Mutational analysis of a minibinder against a Ligilactobacillus resolvase HTH domain-containing protein

Target sequence: MYEKGFAYLLQGEHEKVIYGVLKHLHVSRQNPDYEDLVVEGQLVFAQAFCMYCESHAIVKEAEVMPYLYQKIKWRLLDVLRKKTCLKQRQCSLPATEEMLWAKEESDFDDLATGDLLARLWEKCTLNEQNFLALRLNSDISVAEIAKLLAVSRKTVYKYKGSILKKYKAL

Starting binder sequence: MFEELLEEFEEVFQMSKDKLLNDPNPYAGMGMFIRGSERLYDKFPELKEEYPDELSQEDFDELLESAIEKMKILNEIFKEKMREMQ

The predicted pose of the binder on its target:
């Protein structure tokens, strides 16, 4: 099963979809987990292709590639969320990192401390966790987050407001 | 020439398997194998054009089938490593 997905990954330029997802999610090549995220994307590509083949008698590139893009995107978002969660226990706050990620969203200035992030994370919904994962692992705007999560900007501001209330109640 | 390519690929597989089993990061061995497979997949068409009497399309197909079988083996080890880390 995974065999056909791996063969498809190696053919043509199909693998470029993984790099396209990472670029779309604004994951920097300097991210220490970049190569691990590429490997995870490659594995998801192979698995999702085989799943597609089980439910479709005919495989058309124009149909399977958007399906693979979406599966890789959601899987890599989930991985980014988990990496943010793991940082809870190890996070000490260097002034430089706090300044970089809290720049224009100063309402979260103290969030970078690991204990606060862990307590906040446990109170957040999945959608709120996806917002935080993007914000902490990428340098993107509210408008870009809205597009990535397939929600309105108004909804993203609701997530931000809800998270802030939860944070202040810690 | 094809035999030499098969031997090179077998070495990549064994190194990747050892890495997967021994490195605490399970992505390291998987990444090593995937990158090695990509390099061989990219290199073969160039070698076939340069040495058309020594390399055939059937040789390429055999190499791809070998990569698929090796990936199946490594993926089962990877899944076990991921479960143990969870």
């Amino acid at each position: 099963m995974y065999e056909k997905g791996f063969a498809y990954l190696l053919q043509g330029e199909h693998e470029k979809v993984i790099y396209g997802v990472l670029k779309h999610l604004h994951v920097s090549r300097q991210n220490p987990d970049y190569e691990d995220l590429v490997v995870e994307g490659q594995l998801v590509f192979a698995q999702a292709f085989c799943m597609y083949c089980e439910s479709h008698a005919i495989v058309k590139e124009a149909e399977v590639m958007p399906y693979l893009y979406q599966k890789i995107k959601w899987r890599l978002l989930d991985v980014l969320r988990k990496k943010t969660c793991l940082k809870q226990r190890q996070c000490s706050l260097p002034a430089t990192e706090e300044m970089l990620w809290a720049k224009e969203e100063s309402d979260f200035d103290d969030l970078a401390t690991g204990d606060l992030l862990a307590r906040l994370w446990e109170k957040c919904t999945l959608n709120e966790q996806n917002f935080l994962a993007l914000r902490l692992n990428s340098d993107i705007s509210v408008a870009e987050i809205a597009k990535l999560l397939a929600v309105s900007r108004k909804t993203v501001y609701k997530y931000k407001g809800s998270i802030l209330k939860k944070y202040k109640a810690l | 020439m094809f035999e030499e390519l098969l031997e090179e690929f077998e070495e990549v597989f064994q190194m990747s398997k050892d890495k997967l089993l021994n490195d605490p990061n399970p992505y390291a061995g998987m990444g090593m194998f995937i990158r090695g497979s990509e390099r061989l997949y990219d290199k073969f068409p160039e070698l076939k054009e340069e040495y058309p009497d020594e390399l055939s399309q059937e040789d390429f197909d055999e190499l791809l089938e070998s990569a698929i079988e090796k990936m199946k083996i490594l993926n089962e080890i990877f899944k076990e490593k991921m479960r143990e880390m969870q």

The target is a resolvase HTH domain-containing protein from Ligilactobacillus, possibly a single domain of it, and the binder has 86 residues. The site is mostly helical. It combines the hydrophobic target residues Phe6, Leu10, Val39 and Leu43 with the acidic Glu3, Glu15, Asp36 and Glu40, while loops supply Tyr2, Gln11 and Gly12. The binder faces it with helices 2 and 3 and the loop before helix 2.

All structures and outcomes here are computed predictions, untested by experiment. Each variant is made from, and compared with, the best design so far, called the reference.

For the M30Y variant, predicted binding affinity declines sharply. Met30, on binder helix 2, only grazes target Val39 and Leu43, and with tyrosine the binder has no reliable placement. A rigid ring with a polar tip may not fit where flexible methionine does.

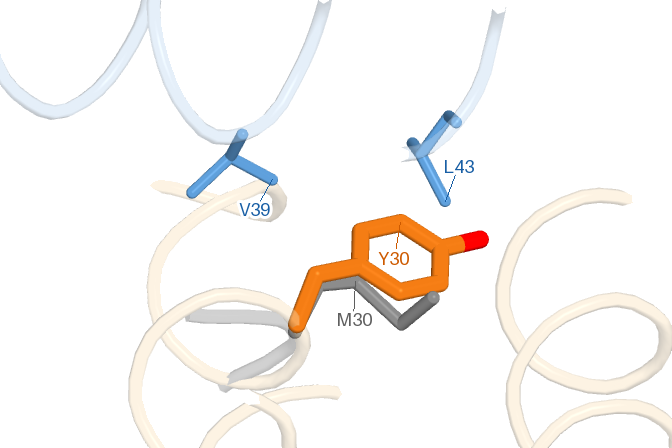
M30Y overlaid on the reference pose, with the old side chain gray, the new one orange, and target Val39 and Leu43 blue. Each close-up shows one of several predicted models, with close polar atoms joined by dashes; the discussion ignores those that don't recur across predictions.

Where I68Y is made, modelled affinity also falls steeply. Ile68, on binder helix 3, rests against target Glu3. The variant's pose is too uncertain to assign contacts, although the aromatic ring may be too bulky here. The starting design remains the reference.

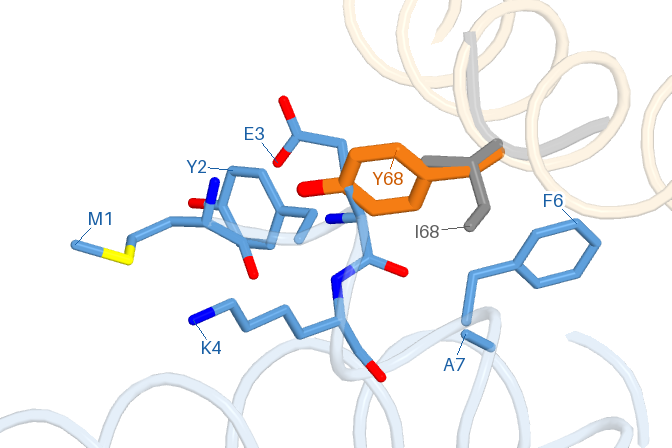
I68Y overlaid on the reference pose, near target Glu3, Lys4, Phe6 and Ala7.

With E38K, the predicted complex seems much more tightly bound. Glu38, on binder helix 2, holds a negative charge close to target Glu15. Lysine instead lies against target Glu15 and Leu10 and hydrogen bonds to the backbone of Leu10 and Gly12, while binder Ser37 gains contact with Leu10. The benefit probably comes from both relieving repulsion and supplying a donor that reaches the backbone. E38K is carried forward.

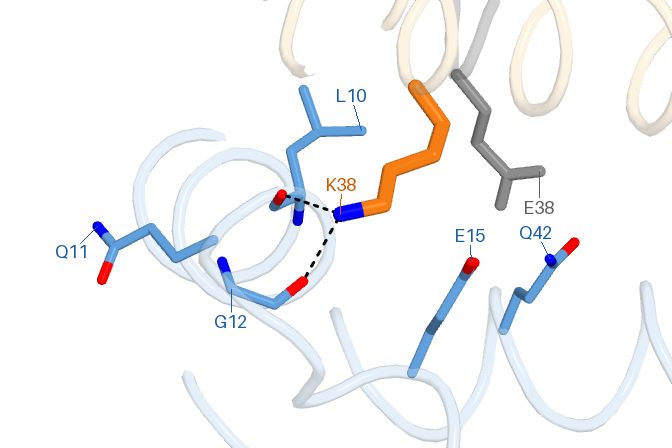
E38K with target Leu10, Gln11, Gly12 and Glu15.

For the N25Q+Y27S variant, computed affinity drops greatly. In the reference, binder loop residue Asn25 hydrogen bonds to target Asp36, and Tyr27 on helix 2 covers target Asp36, Val39 and Glu40, with a hydrogen bond to Glu40. The variant cannot be placed with confidence. Serine removes the ring and glutamine moves the amide outward, so either mutation could be responsible.

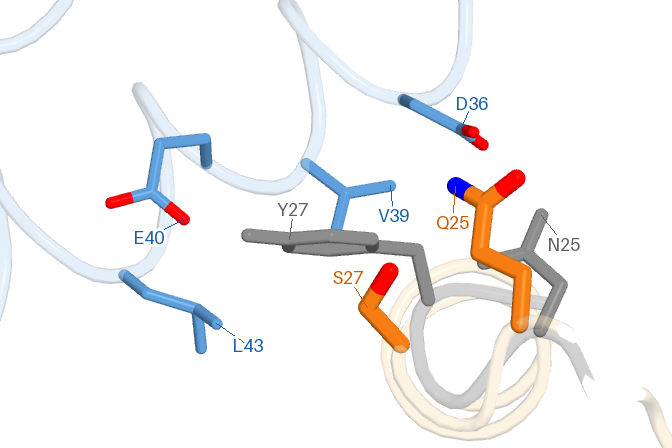
N25Q+Y27S overlaid on the reference pose, near target Asp36, Val39 and Glu40.

Where K38F is made, the binder's expected affinity falls far below that of the reference, and no dependable pose emerges. The phenylalanine side chain cannot reproduce the lysine's hydrogen bonds to the backbone of target Leu10 and Gly12, and it offers no positive charge to Glu15. This suggests that the position needs more than the absence of an acid.

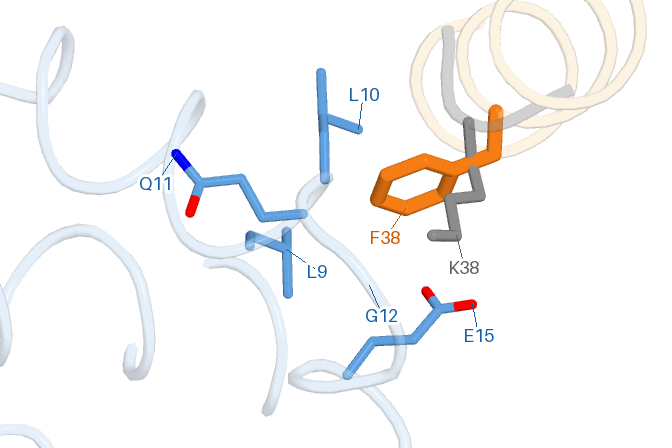
K38F overlaid on the reference pose, near target Leu10, Gly12 and Glu15.

With Y27R, the modelled complex seems more loosely bound. Arginine still touches target Asp36 and Val39, and replaces the hydrogen bond to Glu40 with a salt bridge. Farther along helix 2, however, binder Ile34, Ser37 and Lys38 lose contact with target Phe6, Leu10 and Glu15, respectively. The tyrosine ring may seat the helix in a way that charge pairing does not.

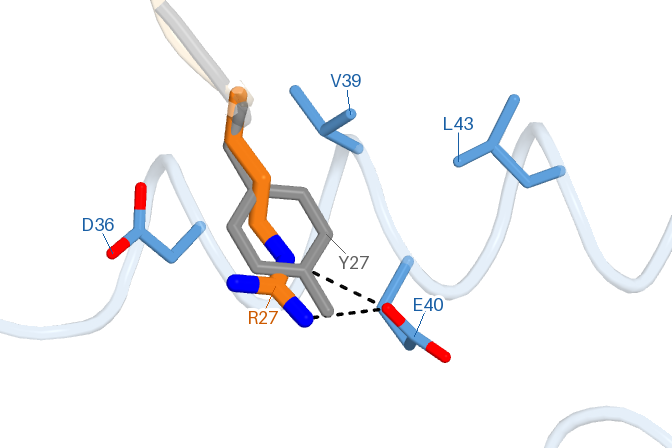
Y27R with target Asp36, Val39, Glu40 and Leu43.

For the F33W+Y41I variant, predicted affinity holds steady. On binder helix 2, Trp33 meets target Phe6 as phenylalanine does, while Ile41 keeps the tyrosine's contact with target Leu10 but not Gln11. Binder Met30 and Ile68 gain contact with target Val39 and Ala7, respectively, and binder Lys72 loses its salt bridge to target Glu3. These changes may offset one another, and neither mutation is kept.

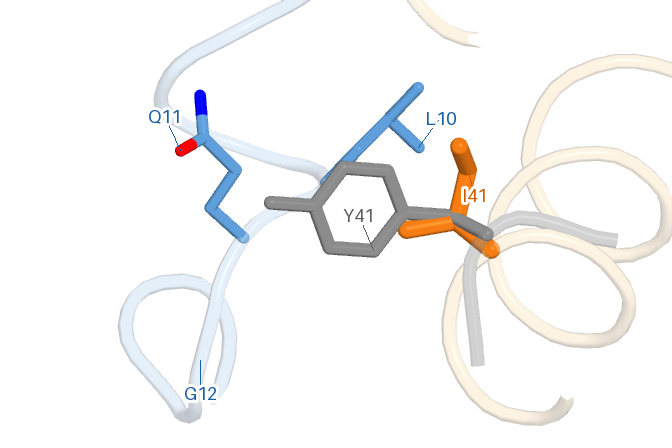
Y41I with target Leu10, Gln11 and Gly12.

Where N75M is made, computed affinity climbs. This binder helix 3 position lies against target Tyr2 both before and after, so no new partner explains the gain. A plausible reason is that nonpolar methionine suits an aromatic ring better than an amide, which is costly to remove from water. N75M joins E38K in the reference.

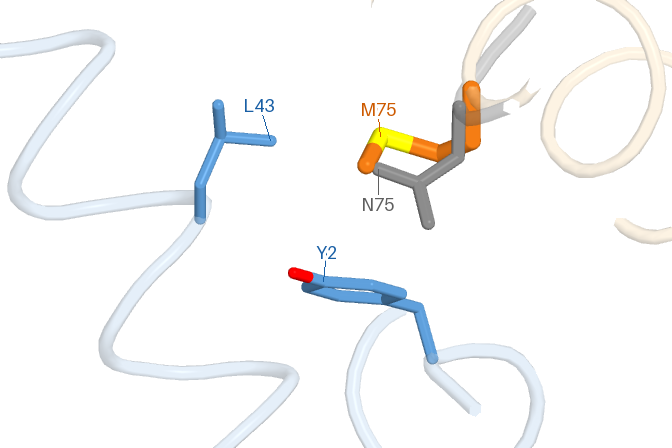
N75M with target Tyr2 and Leu43.

With Y41W, the predicted complex seems less tightly bound. Binder Tyr41 touches target Leu10 and Gln11, whereas tryptophan touches only Leu10. The larger ring may sit awkwardly where the target helix gives way to a loop, and the lost contact need not be the cause.

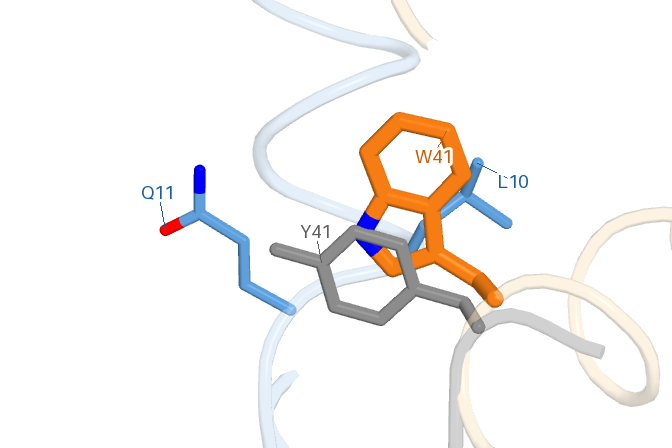
Y41W with target Leu10 and Gln11.

For the Y41F+D42E variant, modelled affinity declines. Binder Phe41 retains target Leu10 but loses Gln11. Its helix 2 neighbor Asp42 only brushes Leu10, and glutamate there finds no consistent partner. Binder Met30 gains contact with target Val39, evidently without compensating. The effects of removing the hydroxyl and lengthening the acid cannot be separated.

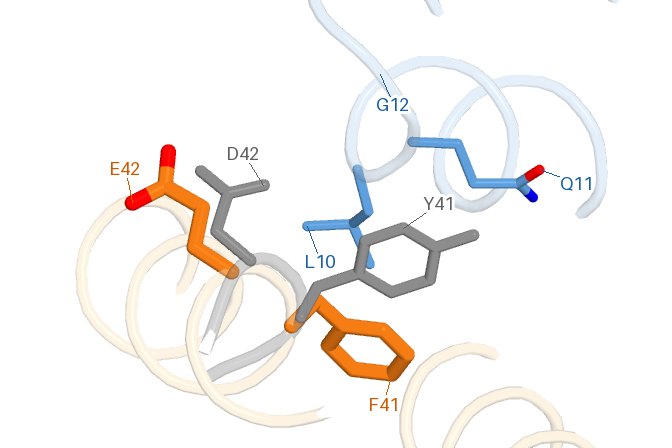
Y41F+D42E with target Leu10, Gln11 and Gly12.

Where I34P+I68R is made, expected affinity plunges and the binding pose becomes uncertain. In the reference, binder Ile34 sits against target Phe6 and Gln42, and binder Ile68 against target Glu3. Proline may distort helix 2, and arginine may fit poorly on helix 3 despite the nearby acid, but neither is tested alone.

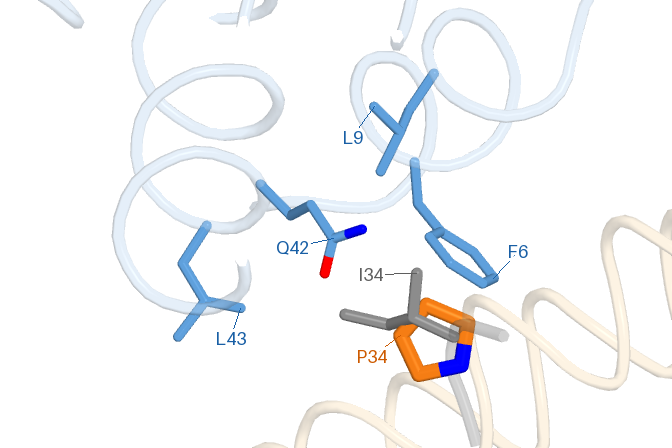
I34P overlaid on the reference pose, near target Phe6, Leu9, Gln42 and Leu43.

With D42P, the computed complex seems far more loosely bound. Proline has no lasting target contact, but the aspartate's contact with target Leu10 is already marginal. Binder Tyr41 loses target Gln11, while binder Met75 gains target Leu43. Proline lacks the backbone amide hydrogen used in helical bonding, so a disturbance of helix 2 is a likelier cause than these small contact changes.

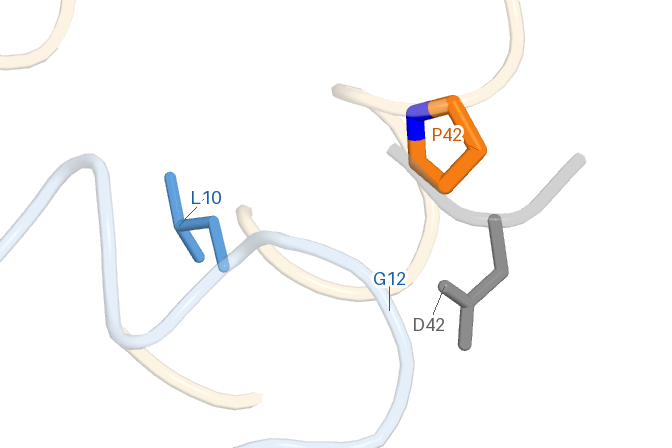
D42P with target Leu10 and Gly12.

For the Y41V+I68M variant, predicted affinity improves. Binder Val41 keeps target Leu10 and gives up Gln11, which binder Leu64 now touches. Binder Met68 spans target Glu3, Lys4 and Ala7, where isoleucine reaches only Glu3. Binder Met30 and Ser37 also gain contact with target Val39 and Phe6, respectively. A compact residue at 41 and a flexible one at 68 may together let both helices settle against the site, although their individual shares are unknown. Both mutations enter the reference.

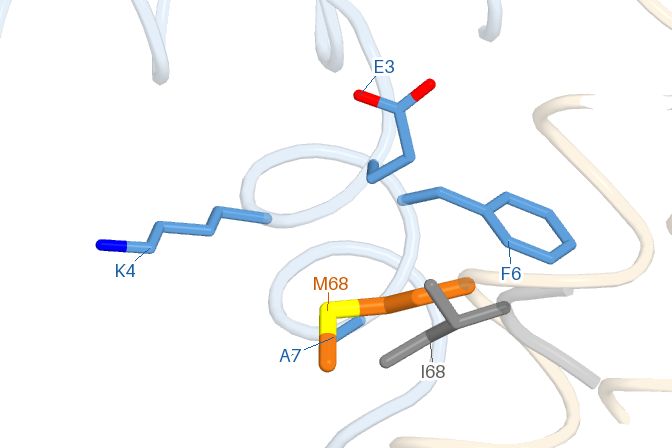
I68M with target Glu3, Lys4, Phe6 and Ala7.

Where R35Y is made, modelled affinity is preserved. Arg35, on binder helix 2, makes only glancing contact with target Glu35, and tyrosine makes none that persists. The position appears peripheral despite the opposite charges, and the reference keeps arginine.

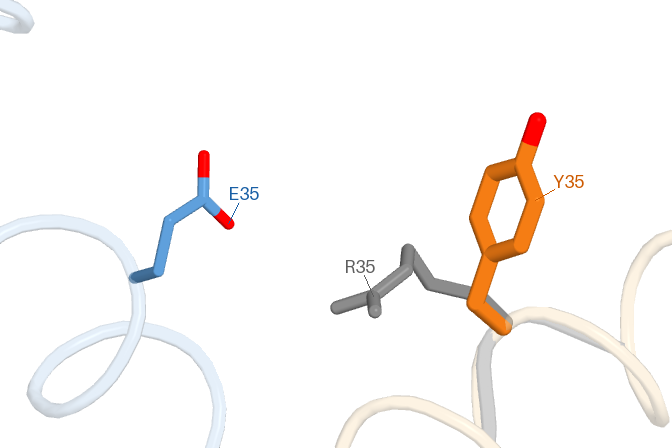
R35Y with target Glu35.

With F78Y, the predicted complex seems about as tightly bound. Either ring on binder helix 3 rests on target Leu43, and the added hydroxyl finds no new partner. Binder Met30 loses target Val39 and binder Met75 loses target Leu43, with no evident net cost. The mutation is not retained.

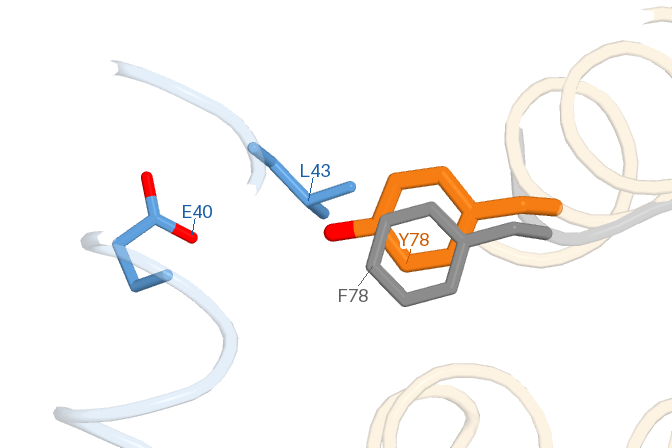
F78Y with target Glu40 and Leu43.

For the R35M+K38N variant, computed affinity declines severely, and no trustworthy pose remains. Asparagine is uncharged and probably too short to reproduce the bonds from binder Lys38 to the backbone of target Leu10 and Gly12. Because binder Arg35 scarcely meets target Glu35 and can be replaced by tyrosine, K38N is the likelier cause, though this pair does not isolate it.

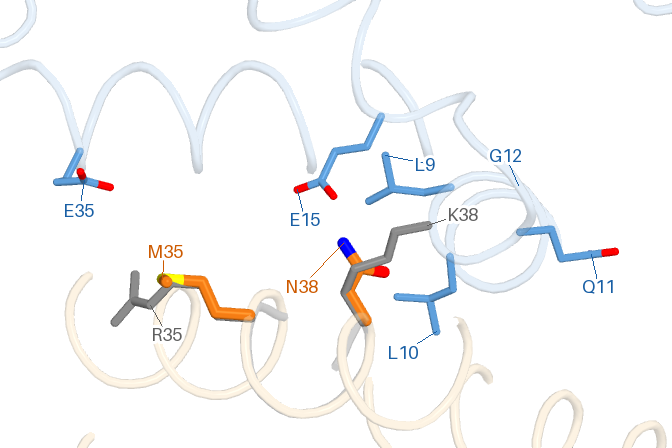
R35M+K38N overlaid on the reference pose, near target Leu10, Gly12, Glu15 and Glu35.

Where M71L is made, expected affinity is essentially unchanged. Leucine on binder helix 3 keeps the methionine's contact with target Phe6 and adds Tyr2. Either nonpolar side chain appears adequate, and the extra contact brings no clear benefit. The reference keeps methionine.

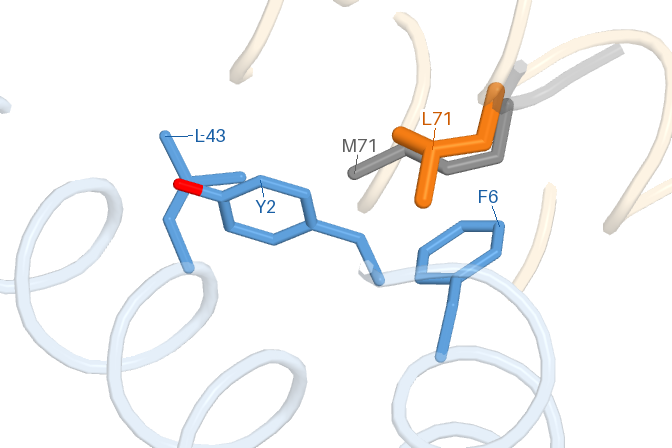
M71L with target Tyr2, Phe6 and Leu43.

The best design overall carries E38K+Y41V+I68M+N75M. It is predicted to bind far better than the starting design, and its interface is modelled with confidence.

Final binder sequence: MFEELLEEFEEVFQMSKDKLLNDPNPYAGMGMFIRGSKRLVDKFPELKEEYPDELSQEDFDELLESAMEKMKILMEIFKEKMREMQ

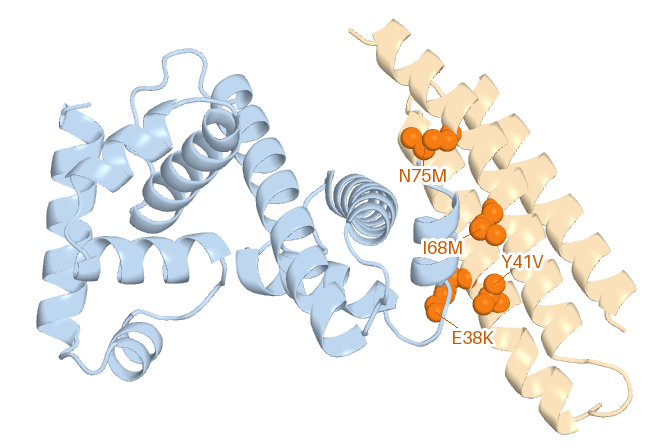
The final complex, with the target pale blue, the binder pale orange, and side chains that differ from the start as orange spheres.

Against this target, the predictions favor a binder that covers the hydrophobic residues and places hydrogen bond donors near the acidic ones. The clearest preference is for lysine at binder position 38, which is positively charged near target Glu15 and long enough to reach the backbone of Leu10 and Gly12. Binder Asn25 and Tyr27 provide hydrogen bonds to target Asp36 and Glu40, and tyrosine is preferred to arginine at 27 even though arginine forms a salt bridge.

The favored packing residues are mostly nonpolar. Binder Phe33, Ile34 and Met71 gather around target Phe6, binder Met30 and Phe78 cover target Leu43, and methionine is preferred to asparagine at 75, beside target Tyr2. Binder Val41 and Met68 are favored as a pair, the first against target Leu10 and the second along Glu3, Lys4 and Ala7. Tyrosine at binder position 35 or 78 and leucine at 71 are tolerated without gain.

The predictions disfavor an acid or a nonpolar ring at binder position 38, tyrosine at 30 or 68, tryptophan at 41, and the combined replacement of Asn25 and Tyr27 by glutamine and serine. They also argue against proline in helix 2, even at a position that hardly contacts the target.